Substitutions in a minibinder against bacterial ferredoxin

The target was a bacterial ferredoxin: MRGGDFEERSVGELRVRIDRTLCVGFGDCITEAPEAFVLDEGGTAVFVKPDAVERERLLRACDCCPVDAITVWNADGTQIVPAACEQVP

The starting minibinder was: SLMRMKVRIAMERGRPVVERLLARHPELARRIRPRHEELMRLMLARDDWTPEVVARLHERMLLKEADHHGEFSREARREAARLKAFVARLLQ

Predicted complex (target, then binder):
């Protein structure tokens, strides 16, 4: 992964990052939160007004990406999306 | 290219696993298979996709979507995780 291949925005206490090398423009995040995301000219999601979306809907939009291209951390650096609790024995 | 060949090998390795997992959940399979095929087509039409995107799409459709509906057993999740690990090693 190259450095600088992501777009990141602070939204209240949250930090939201779109990995532009993973995003292929499926549009699920836009369907859930059209106020926050749009596809750019290359077909990759970018931010518009993520502050205009209530926190819970923003988190659902970020979590619905089929390739988990969007990561969200809270203010203390804990990753909220994708959830980090998978353990497979 | 070599990378696209590795992705095709990974997909063919995964087909029997996917088929076995979905055979026990025919209604879920009817929803997942067309969606997965649609997403694969959209992804492969671009010239900038990566093997990691393919691996994540497989993981999301098999594990995350199935967990949302509560349909898969612990053993099925273990099989899917082994496939993901295999694909990751192949694509290094």
């Amino acid at each position: 992964m190259r450095g600088g291949d992501f777009e990141e925005r602070s939204v209240g206490e949250l930090r939201v990052r779109i990995d532009r090398t993973l995003c292929v423009g499926f549009g699920d995040c836009i369907t859930e939160a059209p106020e926050a995301f749009v596809l750019d000219e290359g077909g990759t999601a970018v931010f518009v007004k993520p502050d205009a979306v209530e926190r819970e809907r923003l988190l659902r939009a970020c979590d619905c990406c089929p390739v988990d291209a969007i990561t969200v951390w809270n203010a203390d650096g804990t990753q909220i999306v994708p959830a980090a609790c998978e353990q497979v024995p | 290219s070599l990378m696209r060949m590795k992705v095709r090998i990974a997909m063919e390795r995964g087909r029997p696993v996917v088929e076995r997992l979905l055979a026990r959940h025919p209604e879920l399979a009817r929803r997942i298979r067309p969606r997965h095929e649609e997403l694969m087509r959209l992804m492969l039409a671009r010239d900038d996709w990566t093997p990691e995107v393919v691996a994540r799409l497989h993981e999301r459709m098999l594990l995350k979507e199935a967990d949302h509906h509560g349909e898969f057993s612990r053993e099925a999740r273990r099989e899917a995780a082994r496939l993901k690990a295999f694909v990751a090693r192949l694509l290094q």

All structures and changes in binding described here were predicted by a computational model, and none was measured.

The first design made the binder substitutions R60W+R77W. R60 formed a salt bridge with target D68, hydrogen-bonded to the target backbone from D63 to C65 and lay against P66, while R77 only grazed target V88. Predicted binding was reduced, so the start remained the incumbent, the best design so far. The variant could not be placed reliably on the target. Losing R60's polar contacts was a plausible cause, though R77W may have contributed.

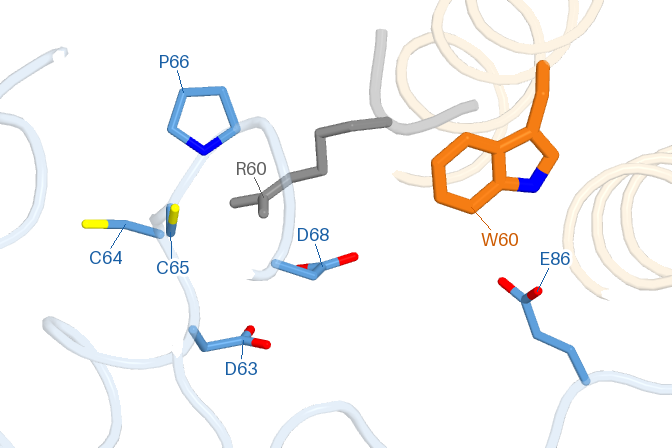
R60W overlaid on the earlier pose near target D63, P66 and D68, with the old side chain gray, the new one orange and target residues blue. Only one of the repeated predictions is pictured each time, with dashes for its possible hydrogen bonds; the description keeps to bonds found in a majority of the models.

In E52H+K64A, the original E52 rested against target L22, and K64 formed salt bridges with target D63 and D68. This design was expected to be a weaker binder. Its pose was uncertain, but alanine cannot pair with acidic side chains, which may explain part of the loss.

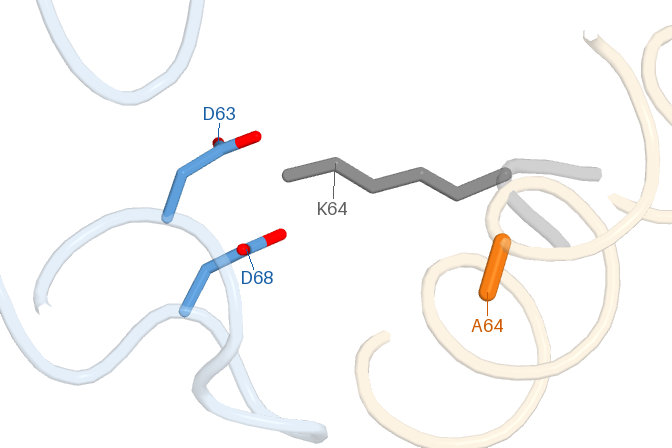
K64A overlaid on the earlier pose beside target D63 and D68.

R46Y+R60V replaced R60 together with a loop arginine that touched target V24 and hydrogen-bonded to the backbone of target V24, G42 and G43. Modelled binding was reduced, and no dependable pose emerged. Arginine can donate hydrogen bonds to several backbone carbonyls at once, which probably neither replacement could reproduce.

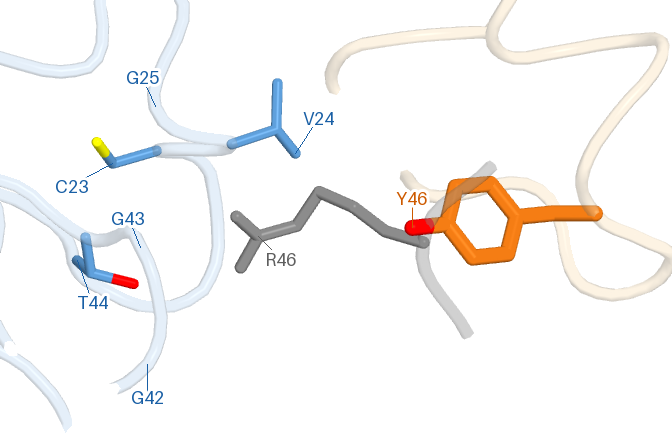
R46Y overlaid on the earlier pose near target V24, G42 and G43.

R77M altered only the helix 4 arginine that brushed target V88. A weaker binder was predicted, with an unresolved position on the target. So faint a contact did not readily explain the result.

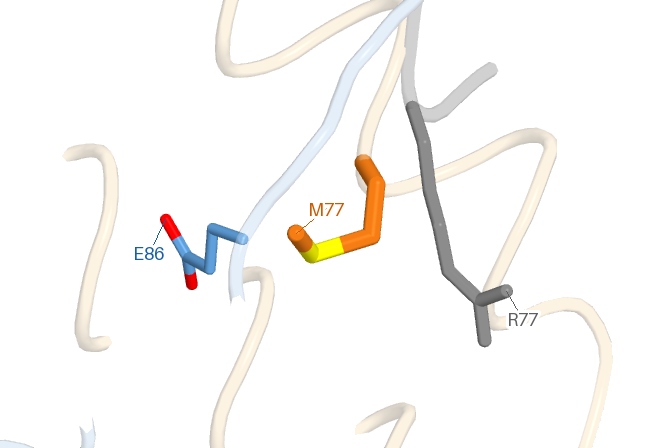
R77M overlaid on the earlier pose near target E86.

R78P changed the neighboring residue, which had no lasting contact with the target. Predicted binding was reduced here too. The pose was unreliable, but proline lacks the backbone hydrogen that helices depend on and may have distorted helix 4.

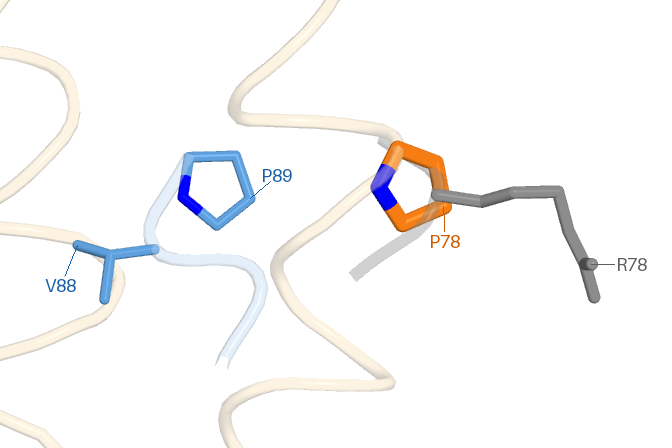
R78P with target V88 and P89.

S73R replaced a helix 4 serine that also made no consistent contact. Predicted binding was greatly improved, and this design became the incumbent. R73 lay against target C85, while binder R35 and L57 gained contacts with target P66 and V24, respectively. The longer side chain probably reached a surface that serine could not, helping the wider interface settle.

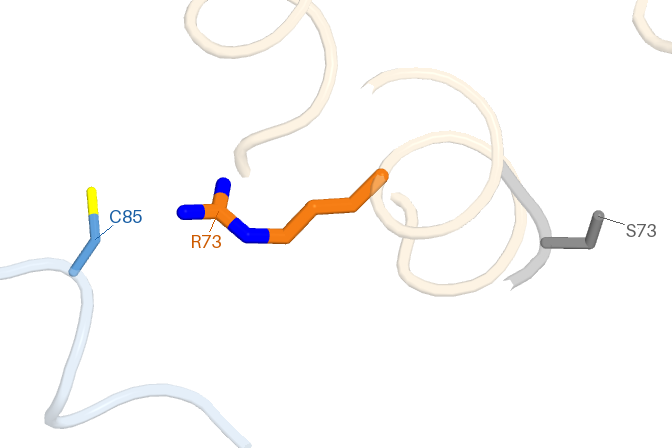
S73R near target C85, with the old binder overlaid on the new pose.

V53Y put an aromatic ring in helix 3, where valine lightly touched target T21. The result was expected to be a much weaker binder. Y53 pressed against target R2 and T21, while binder R46 traded a backbone hydrogen bond at target C23 for one at G42 and approached the positively charged target R2. The bulky ring may have shifted this edge of the interface unfavorably despite adding contact.

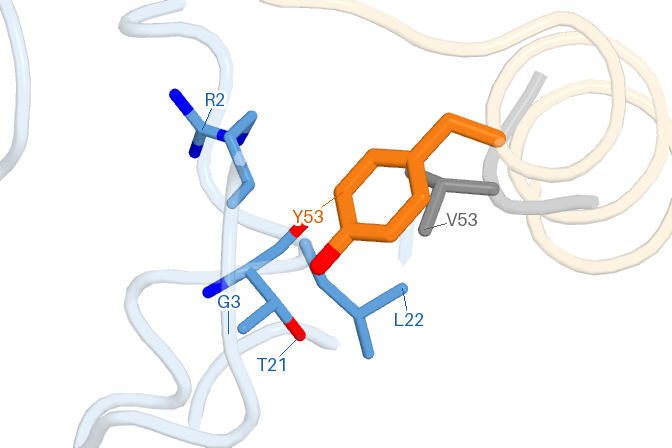
V53Y with target R2, T21 and L22.

G70P changed a glycine early in helix 4 that did not engage the target. Predicted binding was essentially unchanged, and the incumbent stayed. P70 likewise made no stable contact, although binder R46 gained a hydrogen bond to target G42 and binder R60 met target L22. Proline is often tolerated near the beginning of a helix, as it seemed to be here.

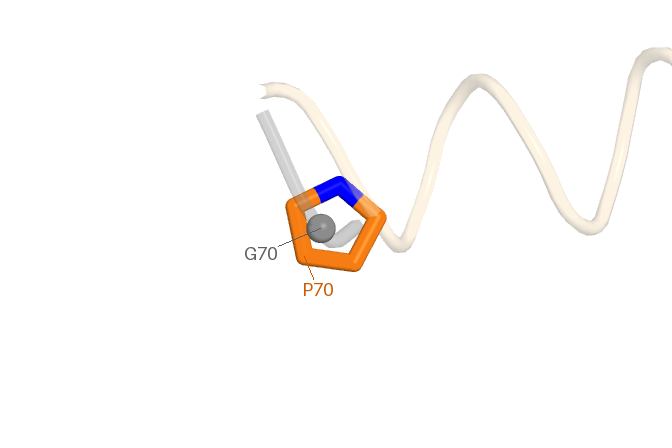
G70P, with no target residue close enough to be drawn.

Next came R35I+V53I. R35, in helix 2, formed a salt bridge with target D28 and leaned on target P66, while V53 skimmed target T21. Computed binding was sharply reduced, with no trustworthy pose. Isoleucine could not keep the salt bridge, but the effects of the two substitutions were not separated.

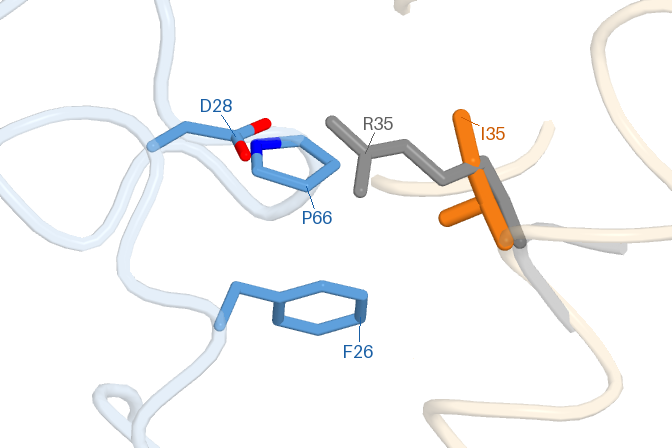
R35I with target F26, D28 and P66.

D67R reversed the charge of a loop residue that grazed target C85. This design was expected to be a stronger binder and became the incumbent, retaining S73R. R67 made only light contact with target D63, C85 and E86, while binder R60 gained contact with target L22 and a hydrogen bond to the backbone of target V67. A positive charge probably suited the acidic neighborhood better.

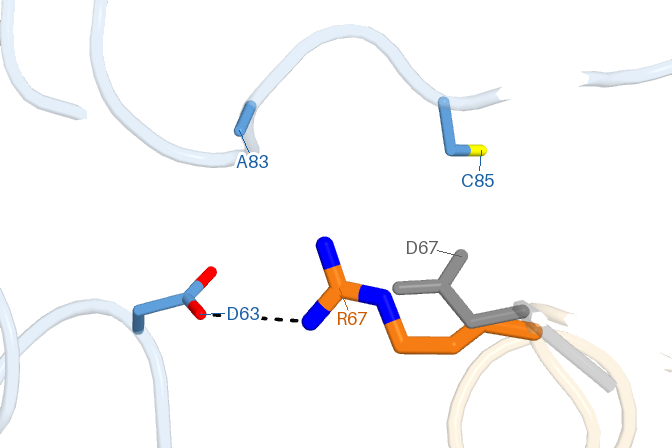
D67R with target D63, A83 and C85.

R35L changed just the arginine that contacted target D28 and P66. Predicted binding was reduced. Leucine nestled against target F26 and P66, but the salt bridge was gone, as was binder R60's hydrogen bond to target V67. Hydrophobic contact apparently did not compensate for the charge pair.

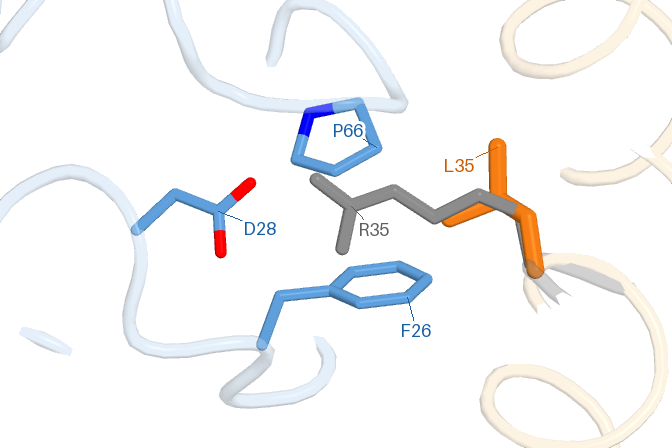
R35L with target F26, D28 and P66.

R73L replaced an arginine that, in the incumbent, hydrogen-bonded to the backbone of target E86. The model predicted a weaker binder. L73 held no lasting contact, and binder R60 again lost its bond to target V67. Since serine had also fared worse, this position probably benefited from arginine's reach and polar tip.

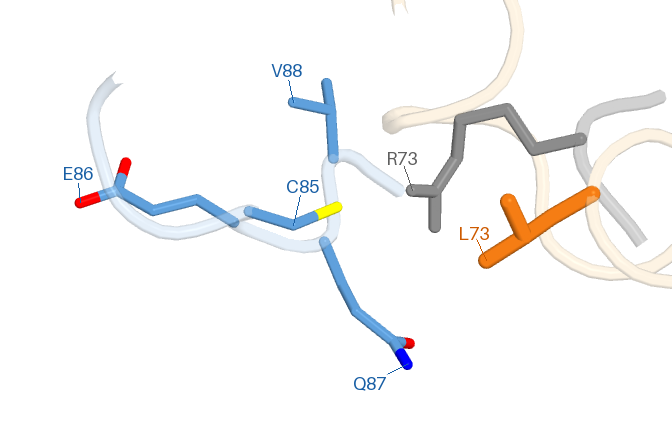
R73L with target C85, E86, Q87 and V88.

L42W+K64E enlarged a leucine lying against target V24 and F26 and reversed the charge of the lysine paired with target D63 and D68. Predicted binding was greatly reduced. No pose could be assigned with confidence. Glutamate would likely repel both aspartates, and tryptophan may also have crowded the hydrophobic patch.

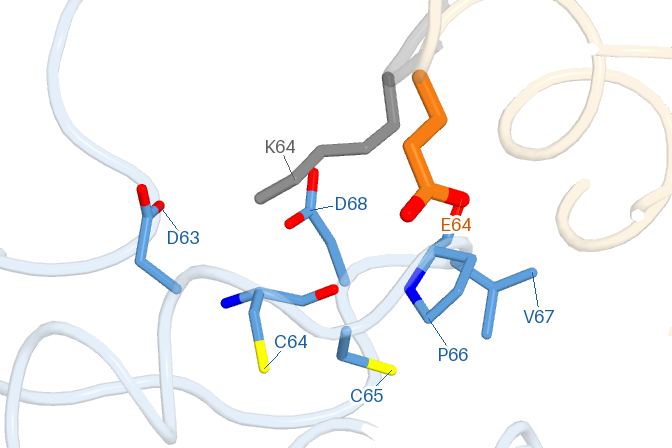
K64E overlaid on the earlier pose near target D63, P66 and D68.

Before R46P+M61F, R46 hydrogen-bonded to target T44 and the C23 backbone while sitting near target R2, and M61 brushed target P66 and V67. The variant was expected to be a weaker binder. P46 lost steady contact, F61 remained marginal, binder R35 moved from target P66 to F26, and binder R60 lost its bond to target V67. Missing hydrogen bonds or a stiffened loop could have been responsible, though M61F was not ruled out.

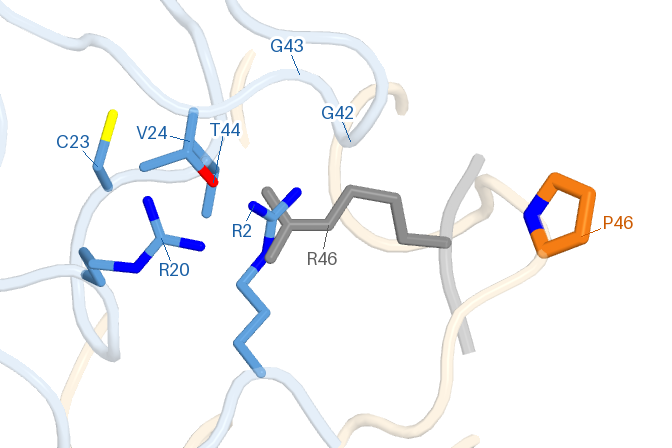
R46P with target R2, C23 and T44.

W49M+G70P replaced a loop tryptophan resting on target V24 and the glycine that lay clear of the target. Predicted binding was improved, and both substitutions joined the incumbent. M49 only skimmed V24, and P70 stayed clear. Binder L42 and R46 gained contact with target G25 and V24, respectively, but binder L39 and L57 left V24, R46 lost its bond to target C23, and binder E38 neared the like-charged target D28. The earlier neutral result for G70P hinted that the smaller methionine allowed a better fit, but that test used a different incumbent, and these mixed contacts gave no clear explanation.

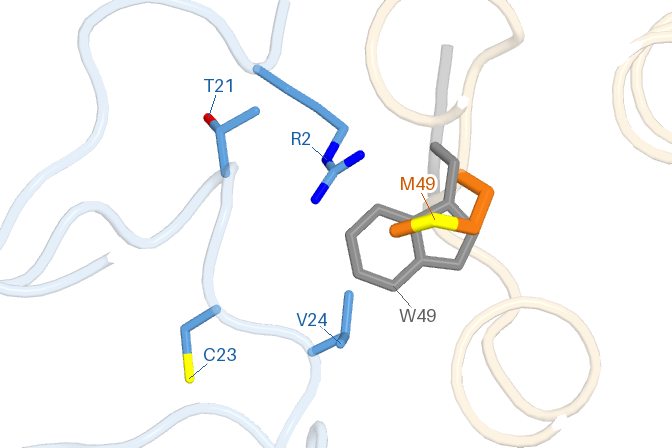
W49M with target T21, C23 and V24.

R46V+T50D changed two loop residues. R46 now touched target V24 and hydrogen-bonded to target G42, G43 and T44, still near R2, whereas T50 had no regular partner. Modelled binding was about the same, so the incumbent was kept. V46 preserved the V24 contact, D50 found no partner, and binder R60 regained its bond to target V67. Relief of repulsion from target R2 may have offset the lost hydrogen bonds.

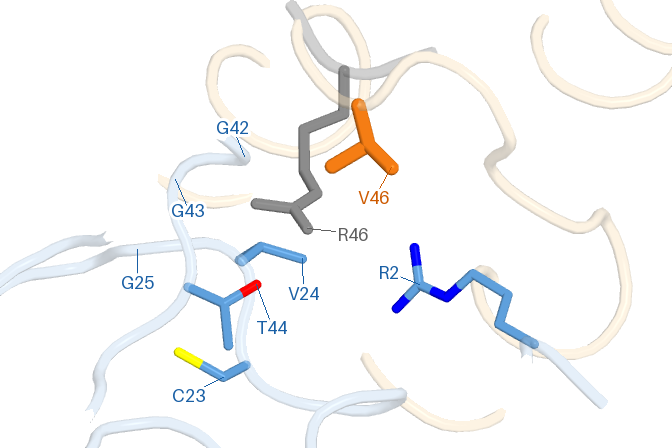
R46V with target R2, V24, G42, G43 and T44.

The best design carried W49M+D67R+G70P+S73R. Its interface was modelled with confidence, and it was expected to be a much stronger binder than the start.

Its sequence was: SLMRMKVRIAMERGRPVVERLLARHPELARRIRPRHEELMRLMLARDDMTPEVVARLHERMLLKEARHHPEFRREARREAARLKAFVARLLQ

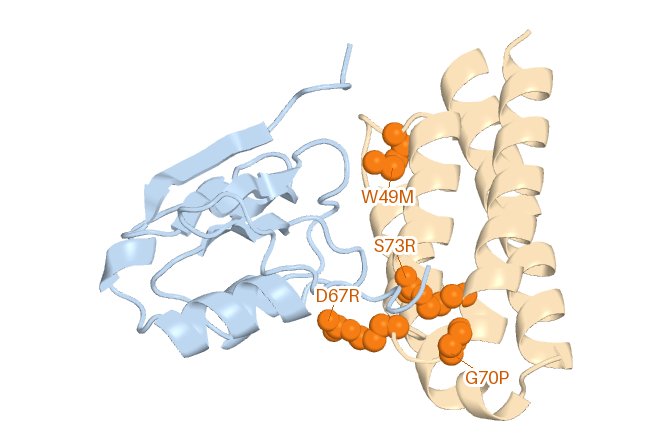
The final complex, with the target pale blue, the binder pale orange and side chains that differ from the start as orange spheres.

Overall, the predictions favored positive side chains facing the target's acidic residues: binder R35 at target D28, K64 at D63 and D68, and R67, which ended in a salt bridge with D63. They also favored arginine at binder position 73, although it was not among the final contacts. Binder R60 supplied both backbone hydrogen bonding and packing, but was only ever replaced alongside another residue. Hydrophobic side chains carried much of the remaining interface, with binder L39 and L42 on target F26, L42 also on V24, and L57 on L22 and V67. A compact valine suited binder position 53, beside target T21, and position 46 accepted arginine or, together with T50D, valine against target V24.

The predictions argued against trading salt bridges for hydrophobic contact, placing an acid opposite target D63 and D68, putting a bulky ring at binder position 53, and replacing binder R77. Proline was tolerated at binder position 70, but designs with it at 78 or 46 were expected to bind more weakly.